The target is a DUF4240 domain-containing protein from an Eisenbacteria bacterium, possibly just one domain of it: MSPADEKFWDAVDRIRAAEPRYRRECYGFVMAALGWTVQALPAERLADPAHRHLTGGELLQGVVALARREFGLMAPTVFREWGLVQGSDLGAVVFQLVAAGQLSARPEDRPEDFEGGPGLLAALSEGLDLGVPRRPKPRPSGDPDPPGTEA

The starting design is a 94-residue minibinder: ESEIERAFIRFYRAFERVFKSYPDMSDDDREVLREIDDALDRFHEKSNVKKMSREQYRRELRKLLRDVEELAEGLSPRHRARLIALLRALRRLV

Backbone model:
């Protein structure tokens, strides 16, 4: 673990000691989503440091997209376990990290910037098939499982 | 019961999407994930063949999740953290 990682997790532990509302893992996930979303910005924005700062809406969209990628159909259930139910929860986590010196905020950034859309769980569900889960197909009984590593 | 079975199926589908399709995993990670997939598949096959009461299914599923968590210790920290998040989410439903 790098010294920067140690400082980050020490800060998260201090945040949670004061307010144990969100699970420890969600803080790391939000940082991962921020970095992942920045890397996906258009080249003209990446080239201009003044325009690389994400809006609250952009970060929320990035968080949802990464959660769908990382957790699939269980993304809403994982977020509920973490305590991330509404956009205001994401805003709270972000500004806790800002107050702890782990993120930068522009002067115009406000926690309320995360409140203006559907709930976070609803956004995670948008466009997903959330109907009754189907069982995986059984494998043919006479065929051993192919080694997935040799394809 | 169908609620608990639905929770397992959601977990198994999430496992398949998250772990079996990523091409950038190490060979060691892939071997651990294969062991986990085999355990999930054996449980699913057993539950389809043997009629279990709701309580029997829940008990067997909890045992499976402990075994999967133990196997997950062999994953790199990144992939272990992702699998642990899915396991905790499933446990909440069971």
């Amino acid at each position: 673990m790098s010294p920067a990682d140690e400082k980050f997790w020490d800060a998260v532990d201090r945040i949670r000691a004061a307010e144990p509302r969100y699970r420890r893992e969600c803080y790391g996930f939000v940082m991962a989503a921020l970095g992942w979303t920045v890397q996906a910005l258009p080249a003209e924005r990446l080239a201009d440091p003044a325009h690389r700062h994400l809006t609250g809406g952009e970060l929320l969209q990035g968080v949802v997209a990464l959660a769908r990628r990382e957790f699939g159909l269980m993304a809403p259930t994982v977020f509920r376990e973490w305590g991330l139910v509404q956009g205001s929860d994401l805003g709270a986590v972000v500004f806790q990290l800002v107050a702890a010196g782990q993120l930068s905020a522009r002067p115009e950034d406000r926690p309320e910037d995360f409140e203006g859309g559907p709930g976070l769980l609803a956004a995670l569900s948008e466009g997903l098939d959330l109907g009754v889960p189907r069982r995986p197909k059984p494998r043919p009984s006479g065929d051993p499982d192919p080694p997935g590593t040799e394809a | 019961e169908s609620e608990i079975e639905r929770a397992f199926i959601r977990f198994y589908r999430a496992f398949e999407r998250v772990f079996k399709s990523y091409p950038d995993m190490s060979d060691d990670d892939r071997e651990v994930l294969r062991e986990i997939d085999d355990a999930l598949d054996r449980f699913h096959e057993k539950s389809n063949v043997k009629k279990m009461s709701r309580e029997q299914y829940r008990r067997e599923l909890r045992k499976l999740l402990r075994d999967v968590e133990e196997l997950a210790e062999g994953l790199s920290p990144r992939h272990r953290a992702r699998l642990i998040a899915l396991l905790r989410a499933l446990r909440r439903l069971v």

The site combines a largely helical patch of the target with a loop rich in proline and basic residues, running from P133 to R139. The patch offers F71, M74, T77 and V78, flanked by the acidic E25 and E70. Binder helix 4 lies against this patch, while helix 1 reaches from M74 to the loop.

All structures and outcomes here are computed, not measured, with each effect coming from a comparison of predicted interfaces. Every candidate is made from, and compared with, the best design so far, called the template.

## Candidate 1: R34D/D41Y

On binder helix 2, R34 has no steady partner and D41 only grazes the target's R139. Predicted affinity is essentially unchanged, so the template stays. The binder shifts and Y41 meets the target's P146, a contact that brings no evident gain.

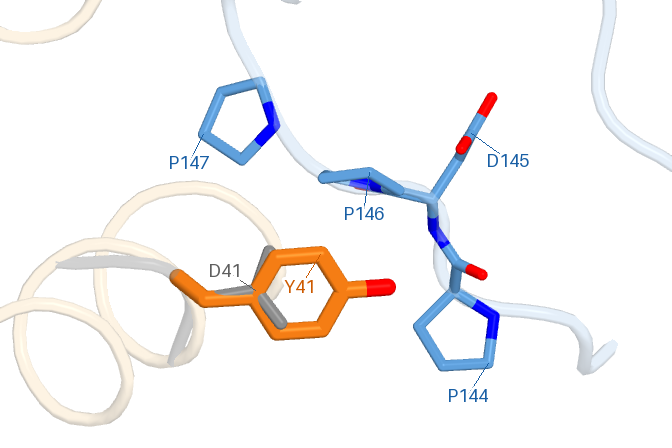
D41Y near target P144 to P147, with the old binder laid onto the new pose; the old side chain is gray, the new one orange and the target's residues blue. These views use one predicted model apiece and draw its polar contacts as dashes; the discussion ignores those that don't recur across predictions.

## Candidate 2: R34D

This time the contact-free R34 changes alone. The candidate comes out level and is not kept. D34 finds no partner either, although binder R92 now sits near the target's similarly charged R80.

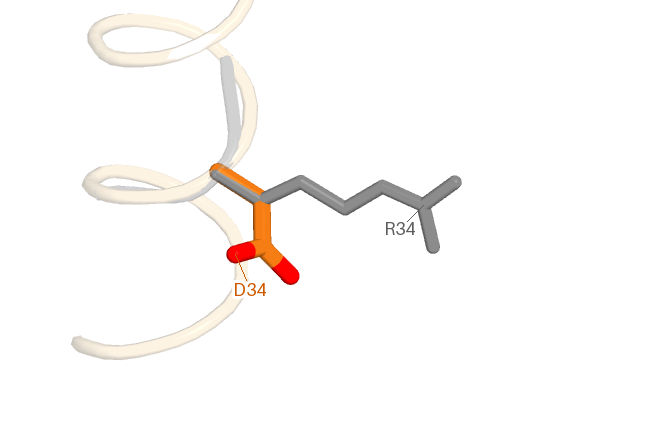
R34D, with the old binder laid onto the new pose and no target residue close enough to draw.

## Candidate 3: L86Y

L86, on binder helix 4, rests against the target's F71 and M74. With tyrosine here, predicted affinity decreases. The binder can no longer be placed reliably, so its new contacts are unknown. A larger ring with a polar tip may fit this greasy spot poorly.

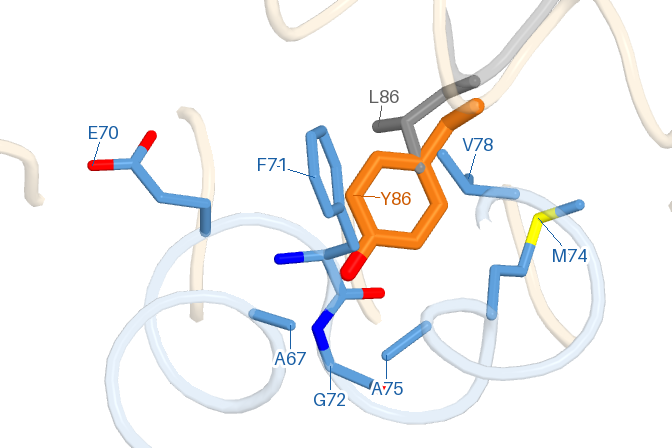
L86Y laid onto the template's pose, near target E70, F71, M74 and V78.

## Candidate 4: Y22W/A89F

Binder loop residue Y22 brushes the target's R69, and A89 on helix 4 sits against target T77 and V78. The pair comes out behind in the prediction, with no trustworthy binding geometry. Phenylalanine may crowd the space that alanine fills, but either mutation could be responsible.

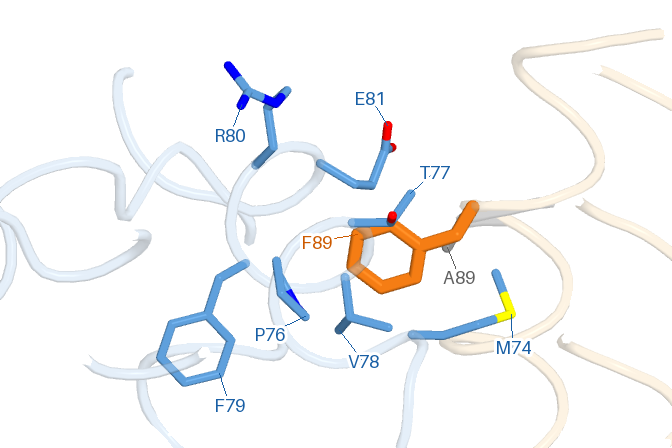
A89F laid onto the template's pose, near target M74, T77, V78 and E81.

## Candidate 5: A85L

A85, also on helix 4, touches the target's F71. Predicted affinity drops, and the binder's placement becomes uncertain. Leucine is hydrophobic like the neighboring ring, so the trouble may lie in how its shape fits there.

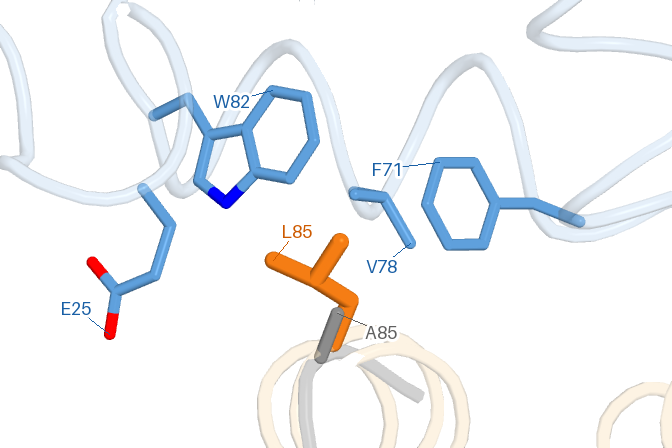
A85L laid onto the template's pose, among target E25, F71, V78 and W82.

## Candidate 6: L90I

L90 on helix 4 just reaches the target's M74. The prediction hardly moves, and the template keeps leucine. Isoleucine makes the same glancing contact, probably too slight for branching to matter.

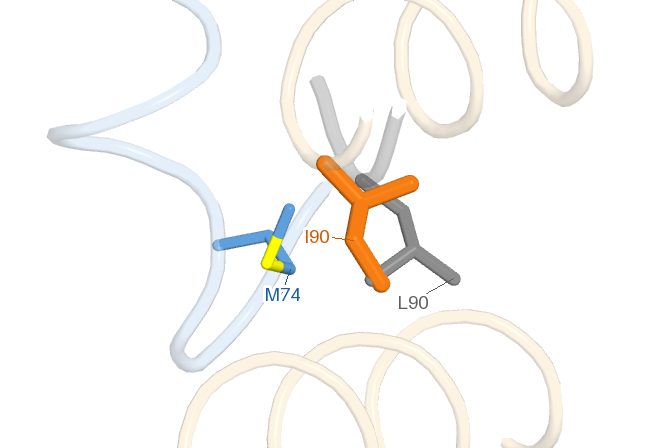
L90I beside target M74.

## Candidate 7: E5V/D38N/L86Q

Neither E5 on helix 1 nor D38 on helix 2 has a steady contact, while L86 leans on the target's F71 and M74. This candidate falls behind in the prediction and yields no dependable pose. A polar amide facing hydrophobic side chains is a plausible cause, though the other mutations may contribute.

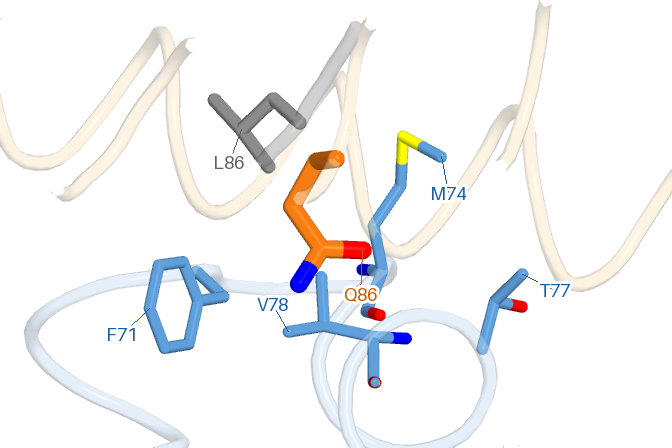
L86Q laid onto the template's pose, near target F71, M74, T77 and V78.

## Candidate 8: R13D/R34D/D37N

R13 on helix 1 lies against the target's L73, P133 and R134, putting positive charge next to positive charge. On helix 2, R34 has no steady partner and D37 skims target R139. Predicted affinity increases, and this becomes the template.

D13 only brushes target L73, D34 and N37 make no lasting contact, and binder R88 now meets target E81. Relief of the repulsion with R134 is a reasonable guess, especially as R34D did little alone, but neither R13D nor D37N is tested separately.

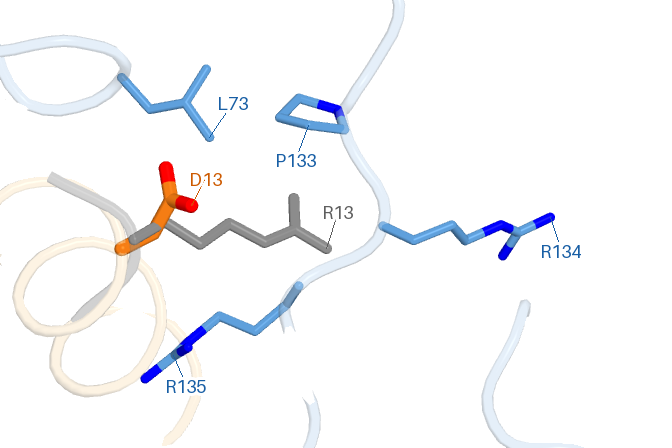
R13D near target L73, P133, R134 and R135.

## Candidate 9: Y22N

In the new template, binder Y22 touches the target's E70 and hydrogen-bonds to it. The result is a tie, so tyrosine stays. N22 gives up the contact, which suggests that it contributes little.

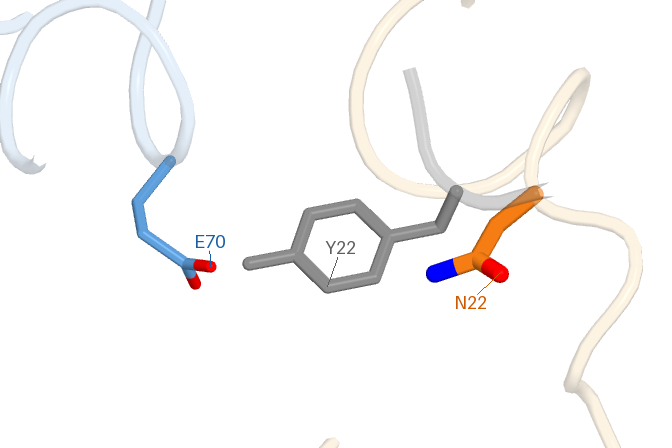
Y22N near target E70.

## Candidate 10: D41Y

D41 on helix 2 currently has no steady hold on the target. Tyrosine comes out ahead in the prediction and joins the template.

The pose shifts, and the ring settles against the target's K137 and P138. Binder F8 gains target P136, binder A14 gains target F71, and binder E16 forms a salt bridge with target R134, while binder V18 leaves target E70. Proline and the lysine stalk offer nonpolar surfaces that may suit a ring. In candidate 1 this mutation landed elsewhere without benefit, so its value seems to depend on the surrounding sequence.

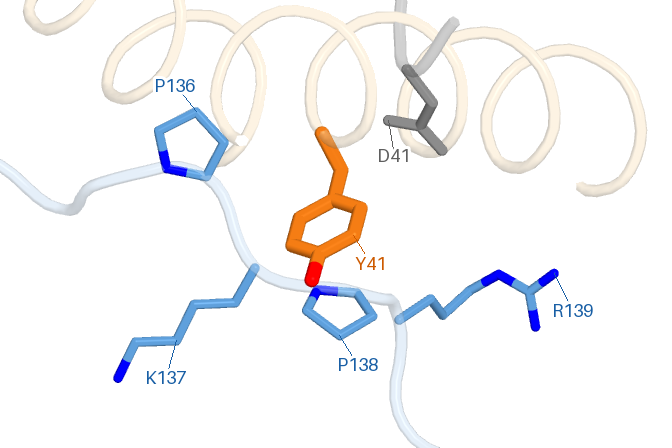
D41Y beside target P136, K137, P138 and R139.

## Candidate 11: F11Y

F11 on helix 1 makes light contact with the target's M74. Adding a hydroxyl lowers predicted affinity. Y11 touches M74 just as lightly, so the contacts do not explain the loss.

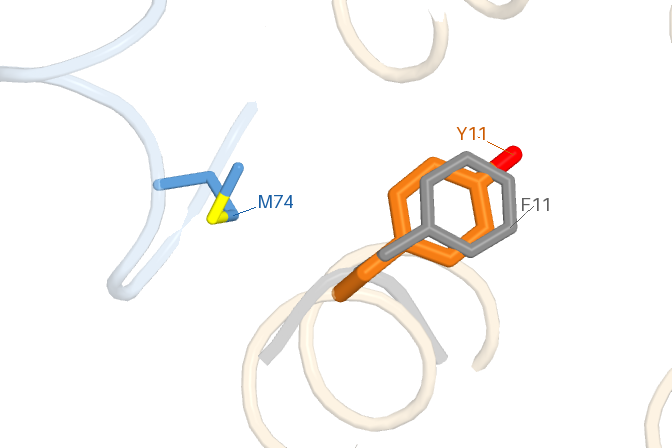
F11Y beside target M74.

## Candidate 12: A14S

A14 on helix 1 nestles against the target's F71 and M74. Serine comes out behind in the prediction. It keeps the M74 contact and hydrogen-bonds to the backbone of both residues, and binder I9 gains target R134. However, binder F8 and Y12 lose target P136 and R135, respectively. The new bonds may not repay those losses and the cost of taking a hydroxyl out of water.

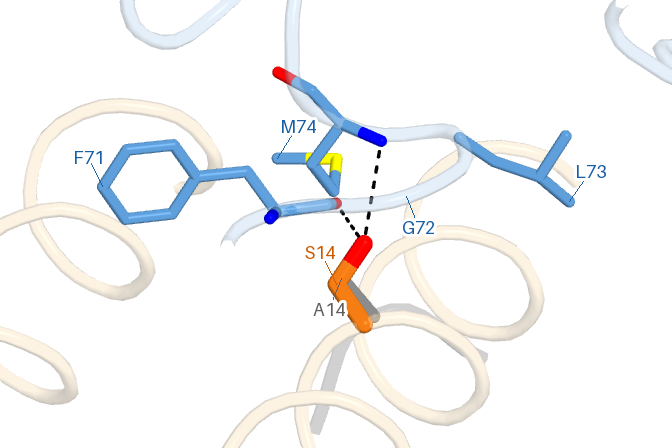
A14S beside target F71, G72, L73 and M74.

## Candidate 13: A85I

In this template, A85 on helix 4 touches the target's W82. Predicted affinity rises, and isoleucine is carried forward.

I85 reaches target E25, F71, V78 and W82, apparently filling a mostly hydrophobic hollow. Leucine is the same size yet fell behind in candidate 5. Branching nearer the backbone may fit better, although the two were tried on different templates.

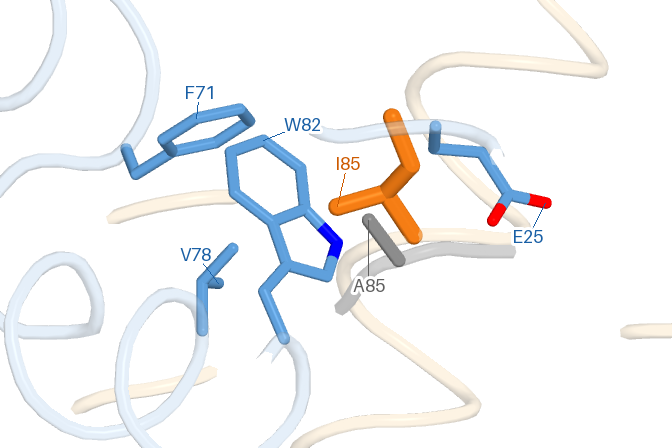
A85I among target E25, F71, V78 and W82.

## Candidate 14: A14S

Binder A14 now rests on the target's M74 alone. Serine leaves predicted affinity about where it was and is not adopted. In a shifted pose, it hydrogen-bonds to the backbone of target F71, L73 and M74, while binder F8 again loses target P136. Here the gains and costs may simply cancel.

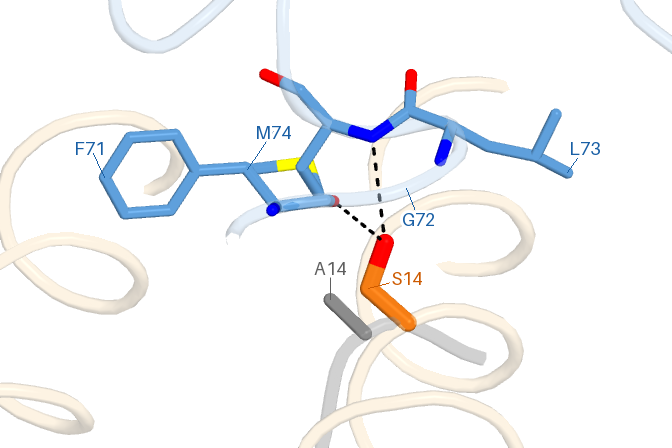
A14S with target F71, G72, L73 and M74.

## Candidate 15: R30L/Y41I

On helix 2, R30 has no steady partner, and Y41 lies against the target's K137 and P138. The pair comes out ahead in the prediction and becomes the template.

L30 makes no steady contact and I41 only skims target P136, K137 and R139, but binder D38 gains a salt bridge with R139. A smaller residue at 41 might let those charges meet, though the effects of the two mutations cannot be separated.

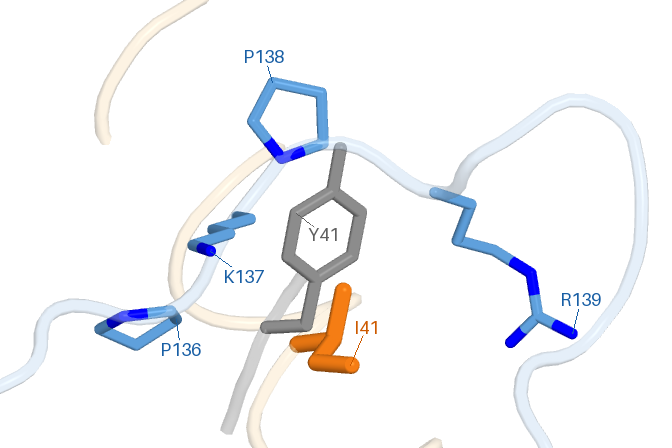
Y41I beside target P136, K137, P138 and R139.

## Candidate 16: E16Q/I41Y

E16 on helix 1 grazes the target's R134, and I41 sits loosely by target P136, K137 and R139. Predicted affinity decreases.

Q16 has no steady partner, Y41 regains target K137 and P138, and binder R10 gains target L130. Meanwhile, target R135 loses its salt bridge with binder E1 and its contact with I9, and binder D13 loses a hydrogen bond to the target's R134 backbone. A looser fit between helix 1 and the loop may be the cause, arising from either mutation.

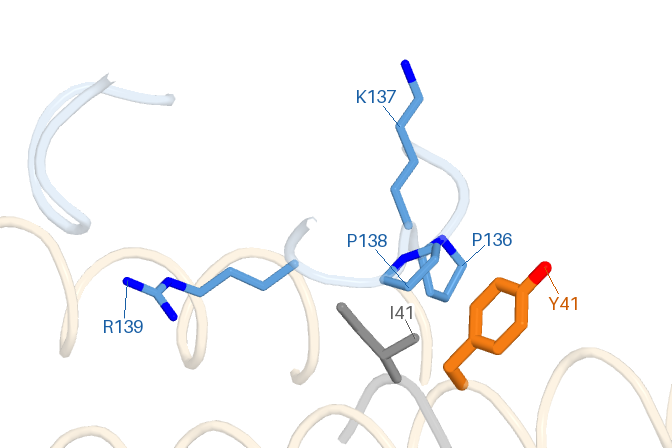
I41Y beside target P136, K137, P138 and R139.

## Candidate 17: S21Q

S21 on helix 1 has no lasting contact with the target. The candidate draws level with the template and is set aside. Glutamine finds no partner either, which probably explains the tie.

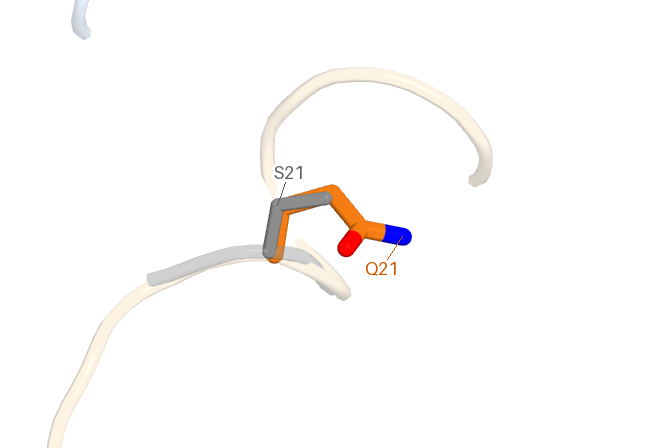
S21Q, with no target residue close enough to draw.

## Candidate 18: H44Y

H44 on helix 2 lies against the target's P136. Predicted affinity holds steady, and histidine stays. Tyrosine keeps that contact and adds a hydrogen bond to target R135. Either ring seems to serve, and the extra bond may be worth little in competition with water.

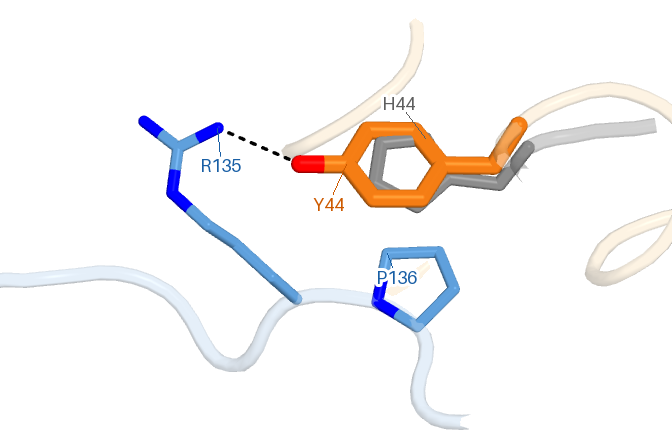
H44Y beside target R135 and P136.

## What the predictions favor

The best design overall is candidate 15, which comes out far ahead of the start in the prediction and has a confidently modelled interface. Relative to the starting design, it carries R13D/R30L/R34D/D37N/D41I/A85I.

Its sequence is: ESEIERAFIRFYDAFERVFKSYPDMSDDDLEVLDEINDALIRFHEKSNVKKMSREQYRRELRKLLRDVEELAEGLSPRHRARLIILLRALRRLV

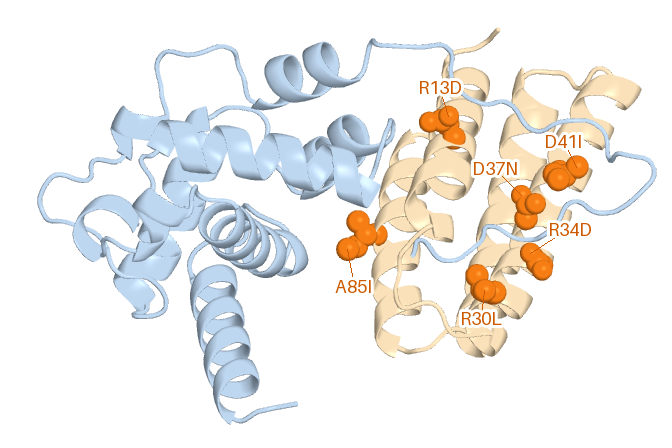
The final complex, with the target pale blue, the binder pale orange and the side chains that differ from the start as orange spheres.

On the target's patch of F71, M74, T77, V78 and W82, the predictions favor closely fitting nonpolar side chains. Binder I85 has the clearest support, alongside the retained L86, A89, A14 and F11, with L93 also in contact. At the rim, binder R82 and R88 pair with target E70 and E25.

Along the target's basic loop, the favored design offers acids and nonpolar surfaces. Binder E1 and D38 form salt bridges with target R135 and R139, and D13 hydrogen-bonds to the target's R134 backbone. Binder F8, I9, Y12 and H44 cover the loop's prolines. Position 41 seems to suit a largely nonpolar residue, depending on context, though both I41 and D13 arrived alongside other mutations.

The predictions argue against tyrosine at binder positions 11 and 86, and against leucine at 85 in the starting design. More tentatively, they disfavor glutamine at 86, a bulky ring at 89 and positive charge at 13. Extra hydrogen bonds from 14 or 44 bring no predicted gain, so nonpolar fit and complementary charge look like the better priorities.